# Editing a nanobody against a SnoaL-like protein

The target is a SnoaL-like domain-containing protein from Cyanobacteriota, possibly one domain of a longer chain.

Target sequence: MSKIDLVKKAFELVEANNVDDYIKGFTEDAIYKISNLDPVIGPAAIKEFAAPIMDNFTSVTHDIKNMWEQGDIVFAEMIVVYNRKDGKSFDIPALDIIEFEGDKVKKLQSFIDVSPIFA

The site combines helical surface with neighboring loops, mixing hydrophobic and charged residues. The binder is a nanobody, with three variable loops called CDR1, CDR2 and CDR3.

Starting nanobody: QVQLVESGGGLVRPGGSLRLSCAASGSIQVILEMGWYRQAPGKQRELVARIRGLIVTDYADSVKGRFTISRDNAKNAVYLQMNSLKPEDTAVYYCNARIYSRSIRDYWGQGTQVTVSS

Backbone model:
């Protein structure tokens, strides 16, 4: 399975709100870096960070525009569509840079402006 | 460091209303959860109401329909409107927040007494 295929499956797990299977794809010391926030380290902390935020949406979908794989690094350019439980919808451009160690994510850095979803 | 500053407790007659306020200050990147717990004499501390993220709310069954939690994101503040108060609501009310800044940590206020009595 290519690393691009692994990233696509990870996006499907996010879209299914399957946080438990999603975090299994990370190394124990994985770095989860979103925007200007300090990094979140490790699968347990990633779940604790993401779950209460994800509960605010009826759906989150990844409209993938382009993906590239170079060695252990995948780049994913996309529009992330957030549908919030109060009926608001946000289309937000994003670039993910995902570094693998074997078949597990060692670092995920997302360049995304999430400020609108918190407004 | 993060500090939680509570206000709004007091003595009220049954059927009355109170509004609790809690503001978080300090080094805050993301408020993951924020809300209120209470502890009555001889009882365990229990969840009253909380907001997870921005809009998702949880309420204890005993307060549903009477208490309303709301949030001012710009002020990092949460409010608990307590209506139709009963003697059973008598407790110390604690603000709690789960906040990410370098790490995920729980913070607690000092507590504010709510007494519902004739």
């Amino acid at each position: 399975m290519s690393k691009i295929d692994l990233v696509k499956k990870a996006f499907e797990l996010v879209e299914a709100n399957n946080v438990d299977d999603y975090i299994k794809g990370f190394t124990e010391d994985a770095i989860y870096k979103i925007s200007n926030l300090d990094p979140v380290i490790g699968p347990a902390a990633i779940k604790e960070f993401a779950a209460p935020i994800m509960d605010n949406f009826t759906s989150v979908t990844h409209d993938i525009k382009n993906m590239w794989e170079q060695g252990d690094i995948v780049f994913a350019e996309m529009i992330v569509v957030y549908n919030r439980k109060d009926g608001k919808s946000f289309d937000i451009p994003a670039l993910d840079i995902i570094e693998f160690e074997g078949d597990k994510v060692k670092k995920l850095q997302s360049f995304i402006d999430v400020s609108p979803i918190f407004a | 460091q993060v500090q939680l500053v509570e206000s709004g407790g007091g003595l009220v007659r049954p059927g009355g209303s109170l509004r609790l306020s809690c503001a978080a200050s300090g080094s805050i990147q993301v408020i993951l959860e924020m809300g209120w717990y209470r502890q009555a004499p001889g009882k365990q501390r229990e969840l009253v109401a909380r907001i997870r993220g921005l809009i998702v709310t949880d309420y204890a069954d005993s307060v549903k329909g009477r208490f309303t939690i709301s949030r001012d994101n710009a002020k990092n503040a949460v409010y608990l409107q307590m209506n139709s108060l009963k003697p059973e609501d008598t407790a110390v009310y604690y603000c709690n927040a789960r906040i990410y800044s370098r790490s995920i940590r729980d913070y607690w206020g000092q507590g504010t007494q709510v007494t519902v009595s004739s």

Every structure and binding outcome here is computed, not measured. Numbering runs sequentially along each chain, not by an antibody scheme. Edits are always to the nanobody, and each trial is built on and compared with the template, the best design so far.

## Trial 1

Q: Is G53S + I55E, both in CDR2, predicted to gain affinity?

A: No, predicted affinity drops sharply, and no reliable pose emerges. G53 only grazes the target's P52 and N56, while I55 rests against target N56, R84, K85 and D86. Glutamate might seem suited to the two basic residues, but it sacrifices hydrophobic surface and could repel D86. Either edit could be responsible.

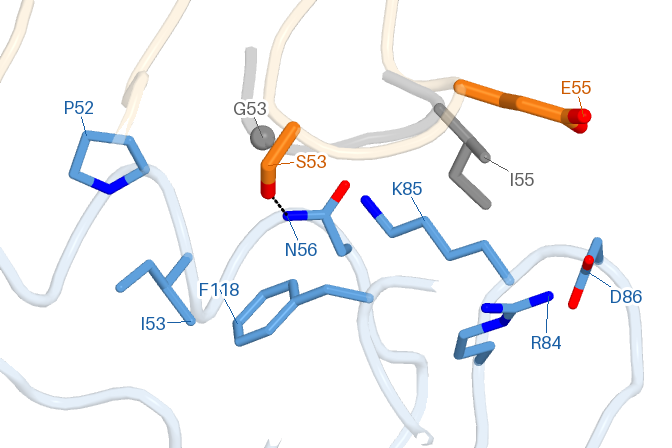
I55E + G53S near target N56, R84, K85 and D86, with old side chains gray, new ones orange and target residues blue. Throughout, dashed lines are the polar contacts of just the one model drawn; the text counts only contacts that most of the models share.

## Trial 2

Q: Tell me whether G53S + Y100V + R102H affects modelled binding.

A: It seems to: binding weakens, and the pose becomes uncertain. In CDR3, Y100 lies against the target's D38, V40 and F49 and hydrogen-bonds to the backbone of D38 and P39. Valine may be too short to cover that patch, though the edits at the lightly touching G53 and R102 could also contribute.

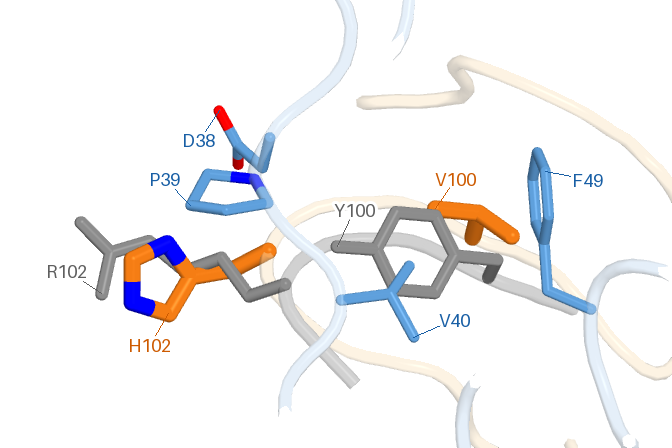
Y100V + R102H with target D38, P39, V40 and F49.

## Trial 3

Q: Is the E33V + I55Y + R98N variant predicted to be a stronger binder?

A: No, it models as a weaker binder, with no settled placement. R98 in CDR3 forms a salt bridge with the target's E48, which neutral asparagine cannot reproduce. Tyrosine adds bulk at 55, while E33 in CDR1 only brushes target P52. The three effects cannot be separated.

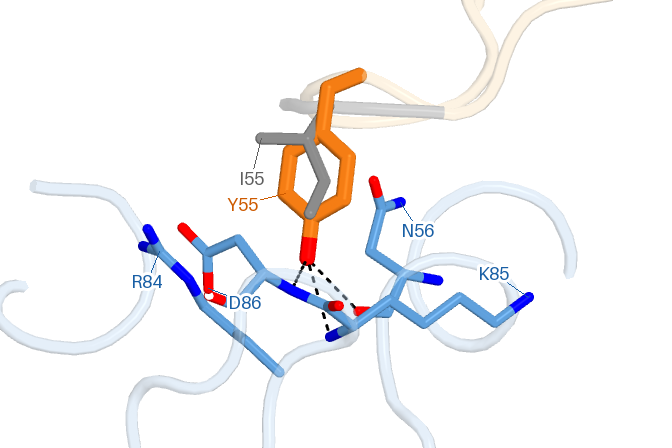
I55Y with target N56, R84, K85 and D86.

## Trial 4

Q: Is L54Y predicted to be a gain-of-affinity substitution?

A: No, it reduces predicted affinity and leaves the pose in doubt. L54 in CDR2 leans on the target's F118, and its backbone hydrogen-bonds to target N56. A long, rigid ring may fit this space less well than a compact aliphatic group.

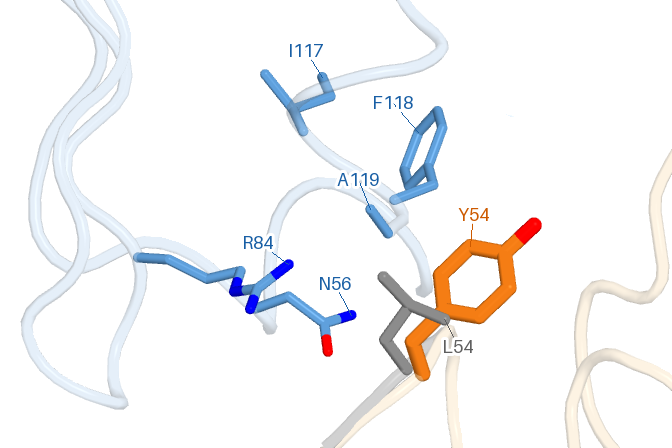
L54Y with target N56, R84, I117 and F118.

## Trial 5

Q: Does Q29S affect how the nanobody is expected to bind?

A: It seems to: modelled binding weakens, without a dependable pose. Q29 in CDR1 lies along the target's L37 and D38 and hydrogen-bonds to the D38 backbone. Serine is polar too, but probably lacks the reach to do both jobs.

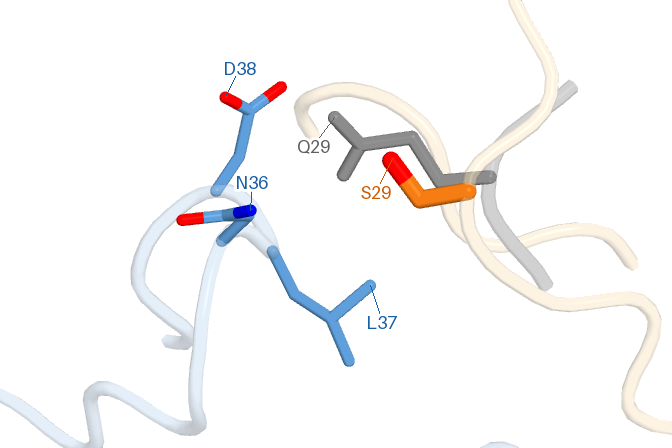
Q29S with target N36, L37 and D38.

## Trial 6

Q: Is the V56L + Y100I variant expected to bind more strongly?

A: No, it is predicted to be weaker, and its placement is unclear. V56 in CDR2 meets the target's N56 through packing and a backbone hydrogen bond. Position 100 again loses its ring, which may matter against target V40 and F49, but neither edit is tested alone.

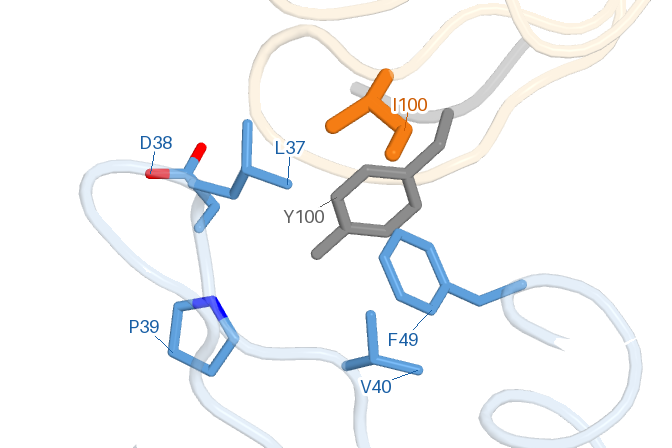
Y100I with target D38, P39, V40 and F49.

## Trial 7

Q: Does Q29G + I104Q bring a predicted gain in affinity?

A: No, computed affinity falls steeply, with no trustworthy pose. Glycine removes the side chain that meets the target's L37 and D38. I104 in CDR3 sits against target E48 and F49, where a polar amide is plausibly a poorer partner for the phenyl ring. Both may cost something.

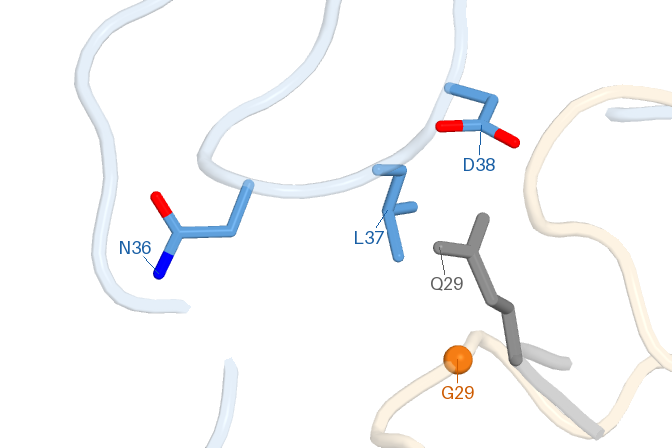
Q29G with target N36, L37 and D38.

## Trial 8

Q: Tell me whether Q29M + I55W changes predicted binding.

A: It seems to: binding weakens greatly, and no clear arrangement appears. Methionine is about as long as glutamine but cannot donate a hydrogen bond to the target's D38 backbone. Tryptophan may crowd target R84, K85 and D86. We cannot apportion the loss.

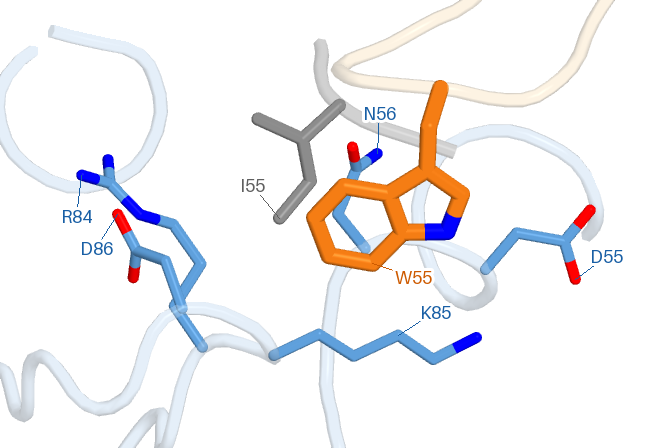
I55W with target N56, R84, K85 and D86.

## Trial 9

Q: Is R52W + G53H a stronger binder in the model?

A: No, it is predicted to be much weaker and finds no convincing pose. R52 in CDR2 forms a salt bridge with the target's D55, and its backbone bonds to target N56. Tryptophan removes the charge, while histidine puts a ring where glycine has no side chain. Lost pairing and crowding are both plausible.

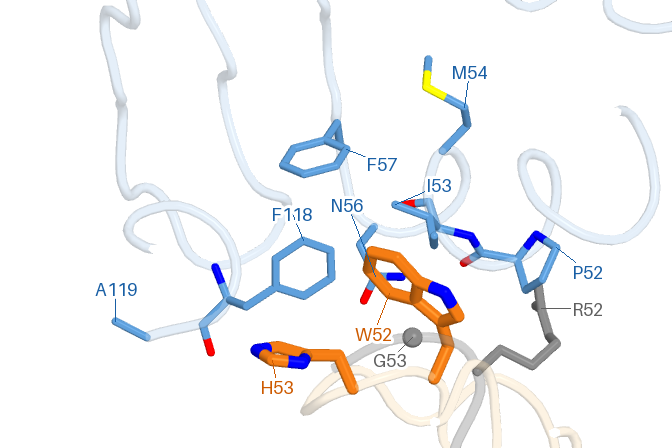
R52W + G53H laid onto the earlier design's pose, near target P52, I53, N56 and F57.

## Trial 10

Q: Is R102L expected to be a gain-of-affinity substitution?

A: No, predicted affinity is essentially unchanged, so the template stays. R102 in CDR3 scarcely reaches the target's D38, whereas leucine rests against it; the nanobody's L54 also picks up target F57. These contacts bring no evident benefit, and the charge at 102 appears dispensable here.

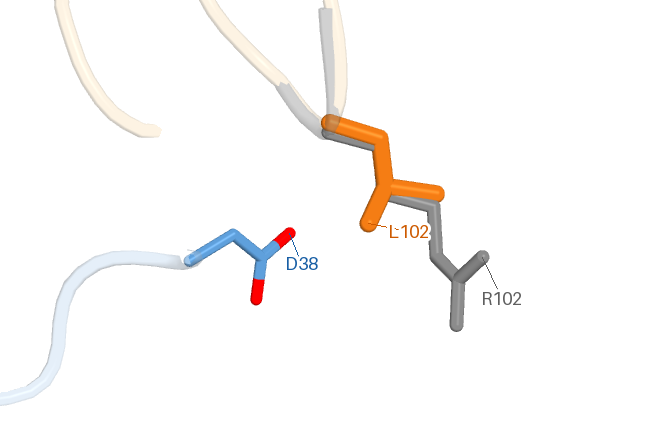
R102L with target D38.

## Trial 11

Q: Does V56L + Y100F + R102L affect modelled binding?

A: It seems to: binding improves, and all three edits enter the template. L56 keeps its contacts with the target's N56 and extends to D55. F100 gives up tyrosine's hydrogen bonds yet still covers target D38, V40 and F49. L102 meets D38 through packing and a backbone hydrogen bond, and L54 again reaches target F57.

No single edit earns the credit. Still, trial 6 also carried V56L and fared worse, which suggests that position 100 needs its ring more than its hydroxyl.

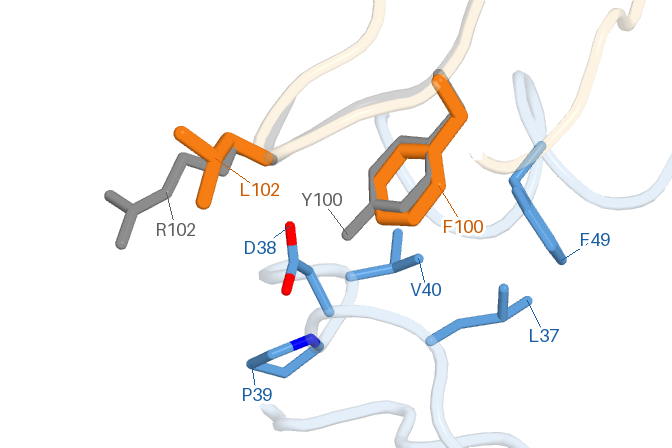
Y100F + R102L with target D38, P39, V40 and F49.

## Trial 12

Q: Is the Q29N + L54V + S101T variant predicted to bind more tightly?

A: No, it models as far weaker, with an unresolved pose. Asparagine shortens the reach from 29 to the target's D38, and valine offers less surface to target N56, F57 and F118. S101 in CDR3 hardly meets D38. Either shortening could matter, but none of these edits is isolated.

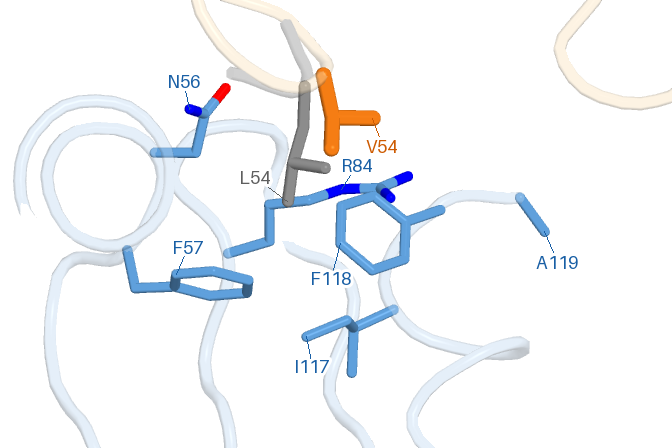
L54V with target N56, F57, R84, I117 and F118.

## Trial 13

Q: Is L54I + L102R a gain in computed affinity?

A: Yes, predicted affinity improves greatly, and this becomes the template. I54 retains leucine's contacts with the target's N56, F57 and F118 and adds R84 and I117. The restored R102 keeps the backbone bond to target D38 but loses the packing.

Since swapping these residues at 102 made little difference in trial 10, isoleucine is the likelier cause, though it is not tested alone. It is leucine's size but branches nearer the backbone, which may suit this pocket.

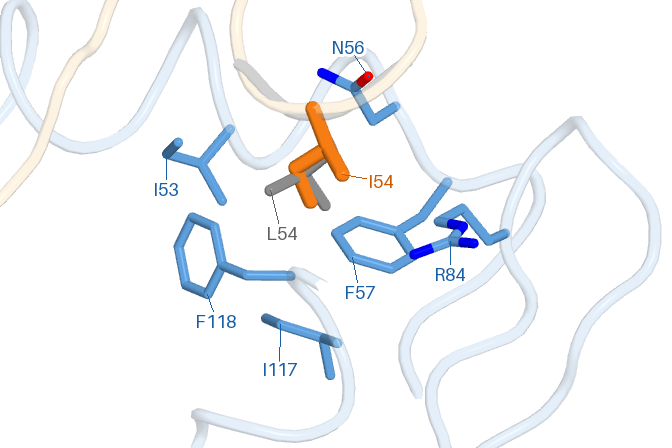
L54I with target N56, F57, R84, I117 and F118.

## Trial 14

Q: Tell me whether I54W affects predicted binding.

A: It seems to: binding weakens sharply. Tryptophan keeps the backbone bond to the target's N56, touches I53 and F118, and hydrogen-bonds to the F118 backbone. But packing with target N56, F57, R84 and I117 disappears, as does the backbone bond from the nanobody's L56 to N56. Like tyrosine earlier, it seems too bulky to sit well here.

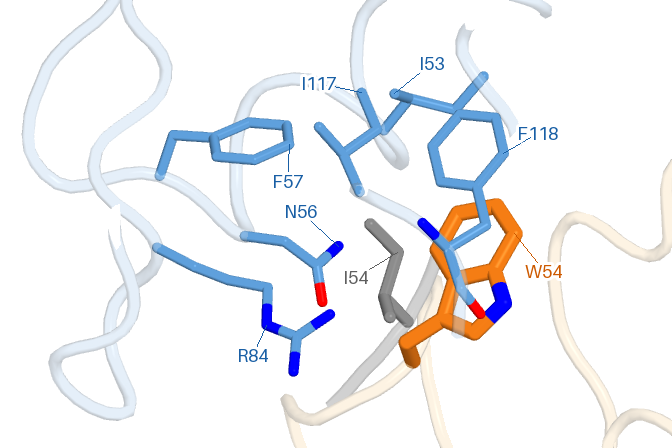
I54W with target I53, N56, F57, R84, I117 and F118.

## Trial 15

Q: Is G53K + R102S expected to be a stronger binder?

A: No, it is predicted to be much weaker, and the pose is unreliable. G53 sits just off the target's P52, I53 and N56, perhaps leaving no room for lysine. R102 bonds to target D38 through its backbone, which serine could in principle also do. Suspicion falls on 53, without proof.

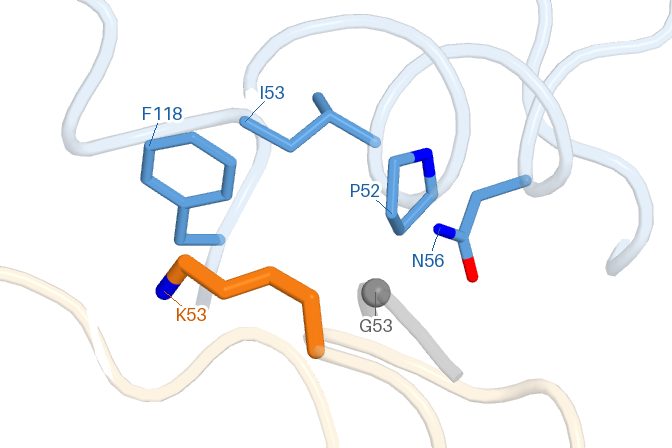
G53K with target P52, I53, N56 and F118.

## Trial 16

Q: Is V30F a gain-of-affinity substitution in the model?

A: No, it greatly reduces predicted affinity. V30 in CDR1 nestles against the target's L37 and F49. Phenylalanine keeps F49 and reaches I53 and F118, but abandons L37. The nanobody's L32 also loses target I53, and R102 loses its bond to target D38, so the ring appears to displace contacts that already fit.

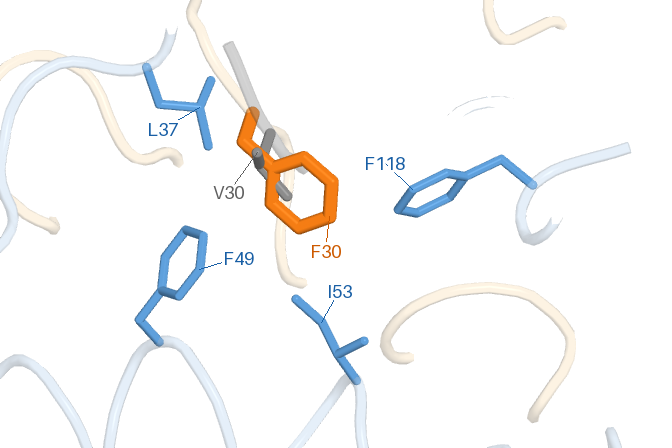
V30F with target L37, F49, I53 and F118.

## Trial 17

Q: Does E33Y affect how the nanobody is predicted to bind?

A: It seems to: binding improves, giving a new template. E33 has no consistent contact with the target, whereas tyrosine lies against its P52. Aromatic rings often stack well on proline, which may explain the gain. The nanobody's R52 now also meets P52, and I54 reaches target I53.

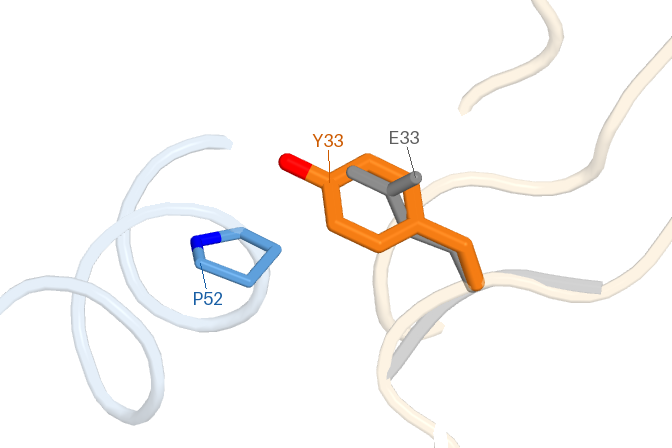
E33Y with target P52.

## What the target wants

The best design comes from trial 17 and carries E33Y + L54I + V56L + Y100F. It is predicted to bind far better than the start, with a confidently modelled interface.

Final nanobody: QVQLVESGGGLVRPGGSLRLSCAASGSIQVILYMGWYRQAPGKQRELVARIRGIILTDYADSVKGRFTISRDNAKNAVYLQMNSLKPEDTAVYYCNARIFSRSIRDYWGQGTQVTVSS

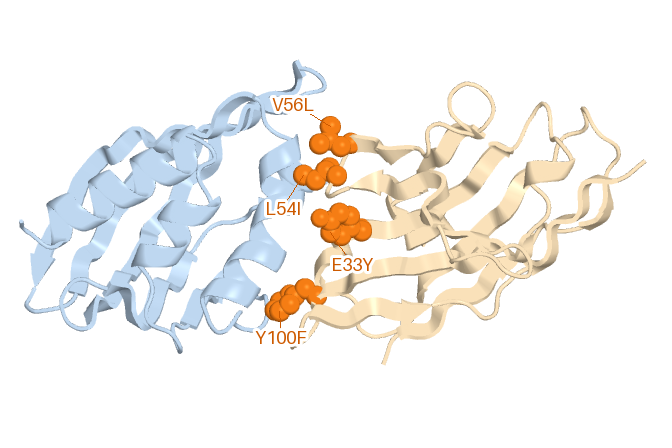
The final complex, with the target pale blue, the nanobody pale orange and side chains that differ from the start as orange spheres.

The predictions favor close-fitting hydrophobic groups around the target's F49, supplied by nanobody V30, L32, F100 and I104, plus a tyrosine at 33 against target P52. In CDR2, they favor isoleucine at 54 among target F57, I117 and F118, with aliphatic residues at 55 and 56.

Polar contacts frame this core. Glutamine at 29 reaches target D38, arginines at 52 and 98 pair with target D55 and E48, and the CDR2 backbone bonds to target N56. Position 102 tolerates arginine or leucine.

The predictions argue against aromatic bulk at 30 or 54 and against shortening Q29. On evidence from combined edits only, they also discourage replacing G53, I55, I104 or either salt-bridging arginine, and removing the ring at 100.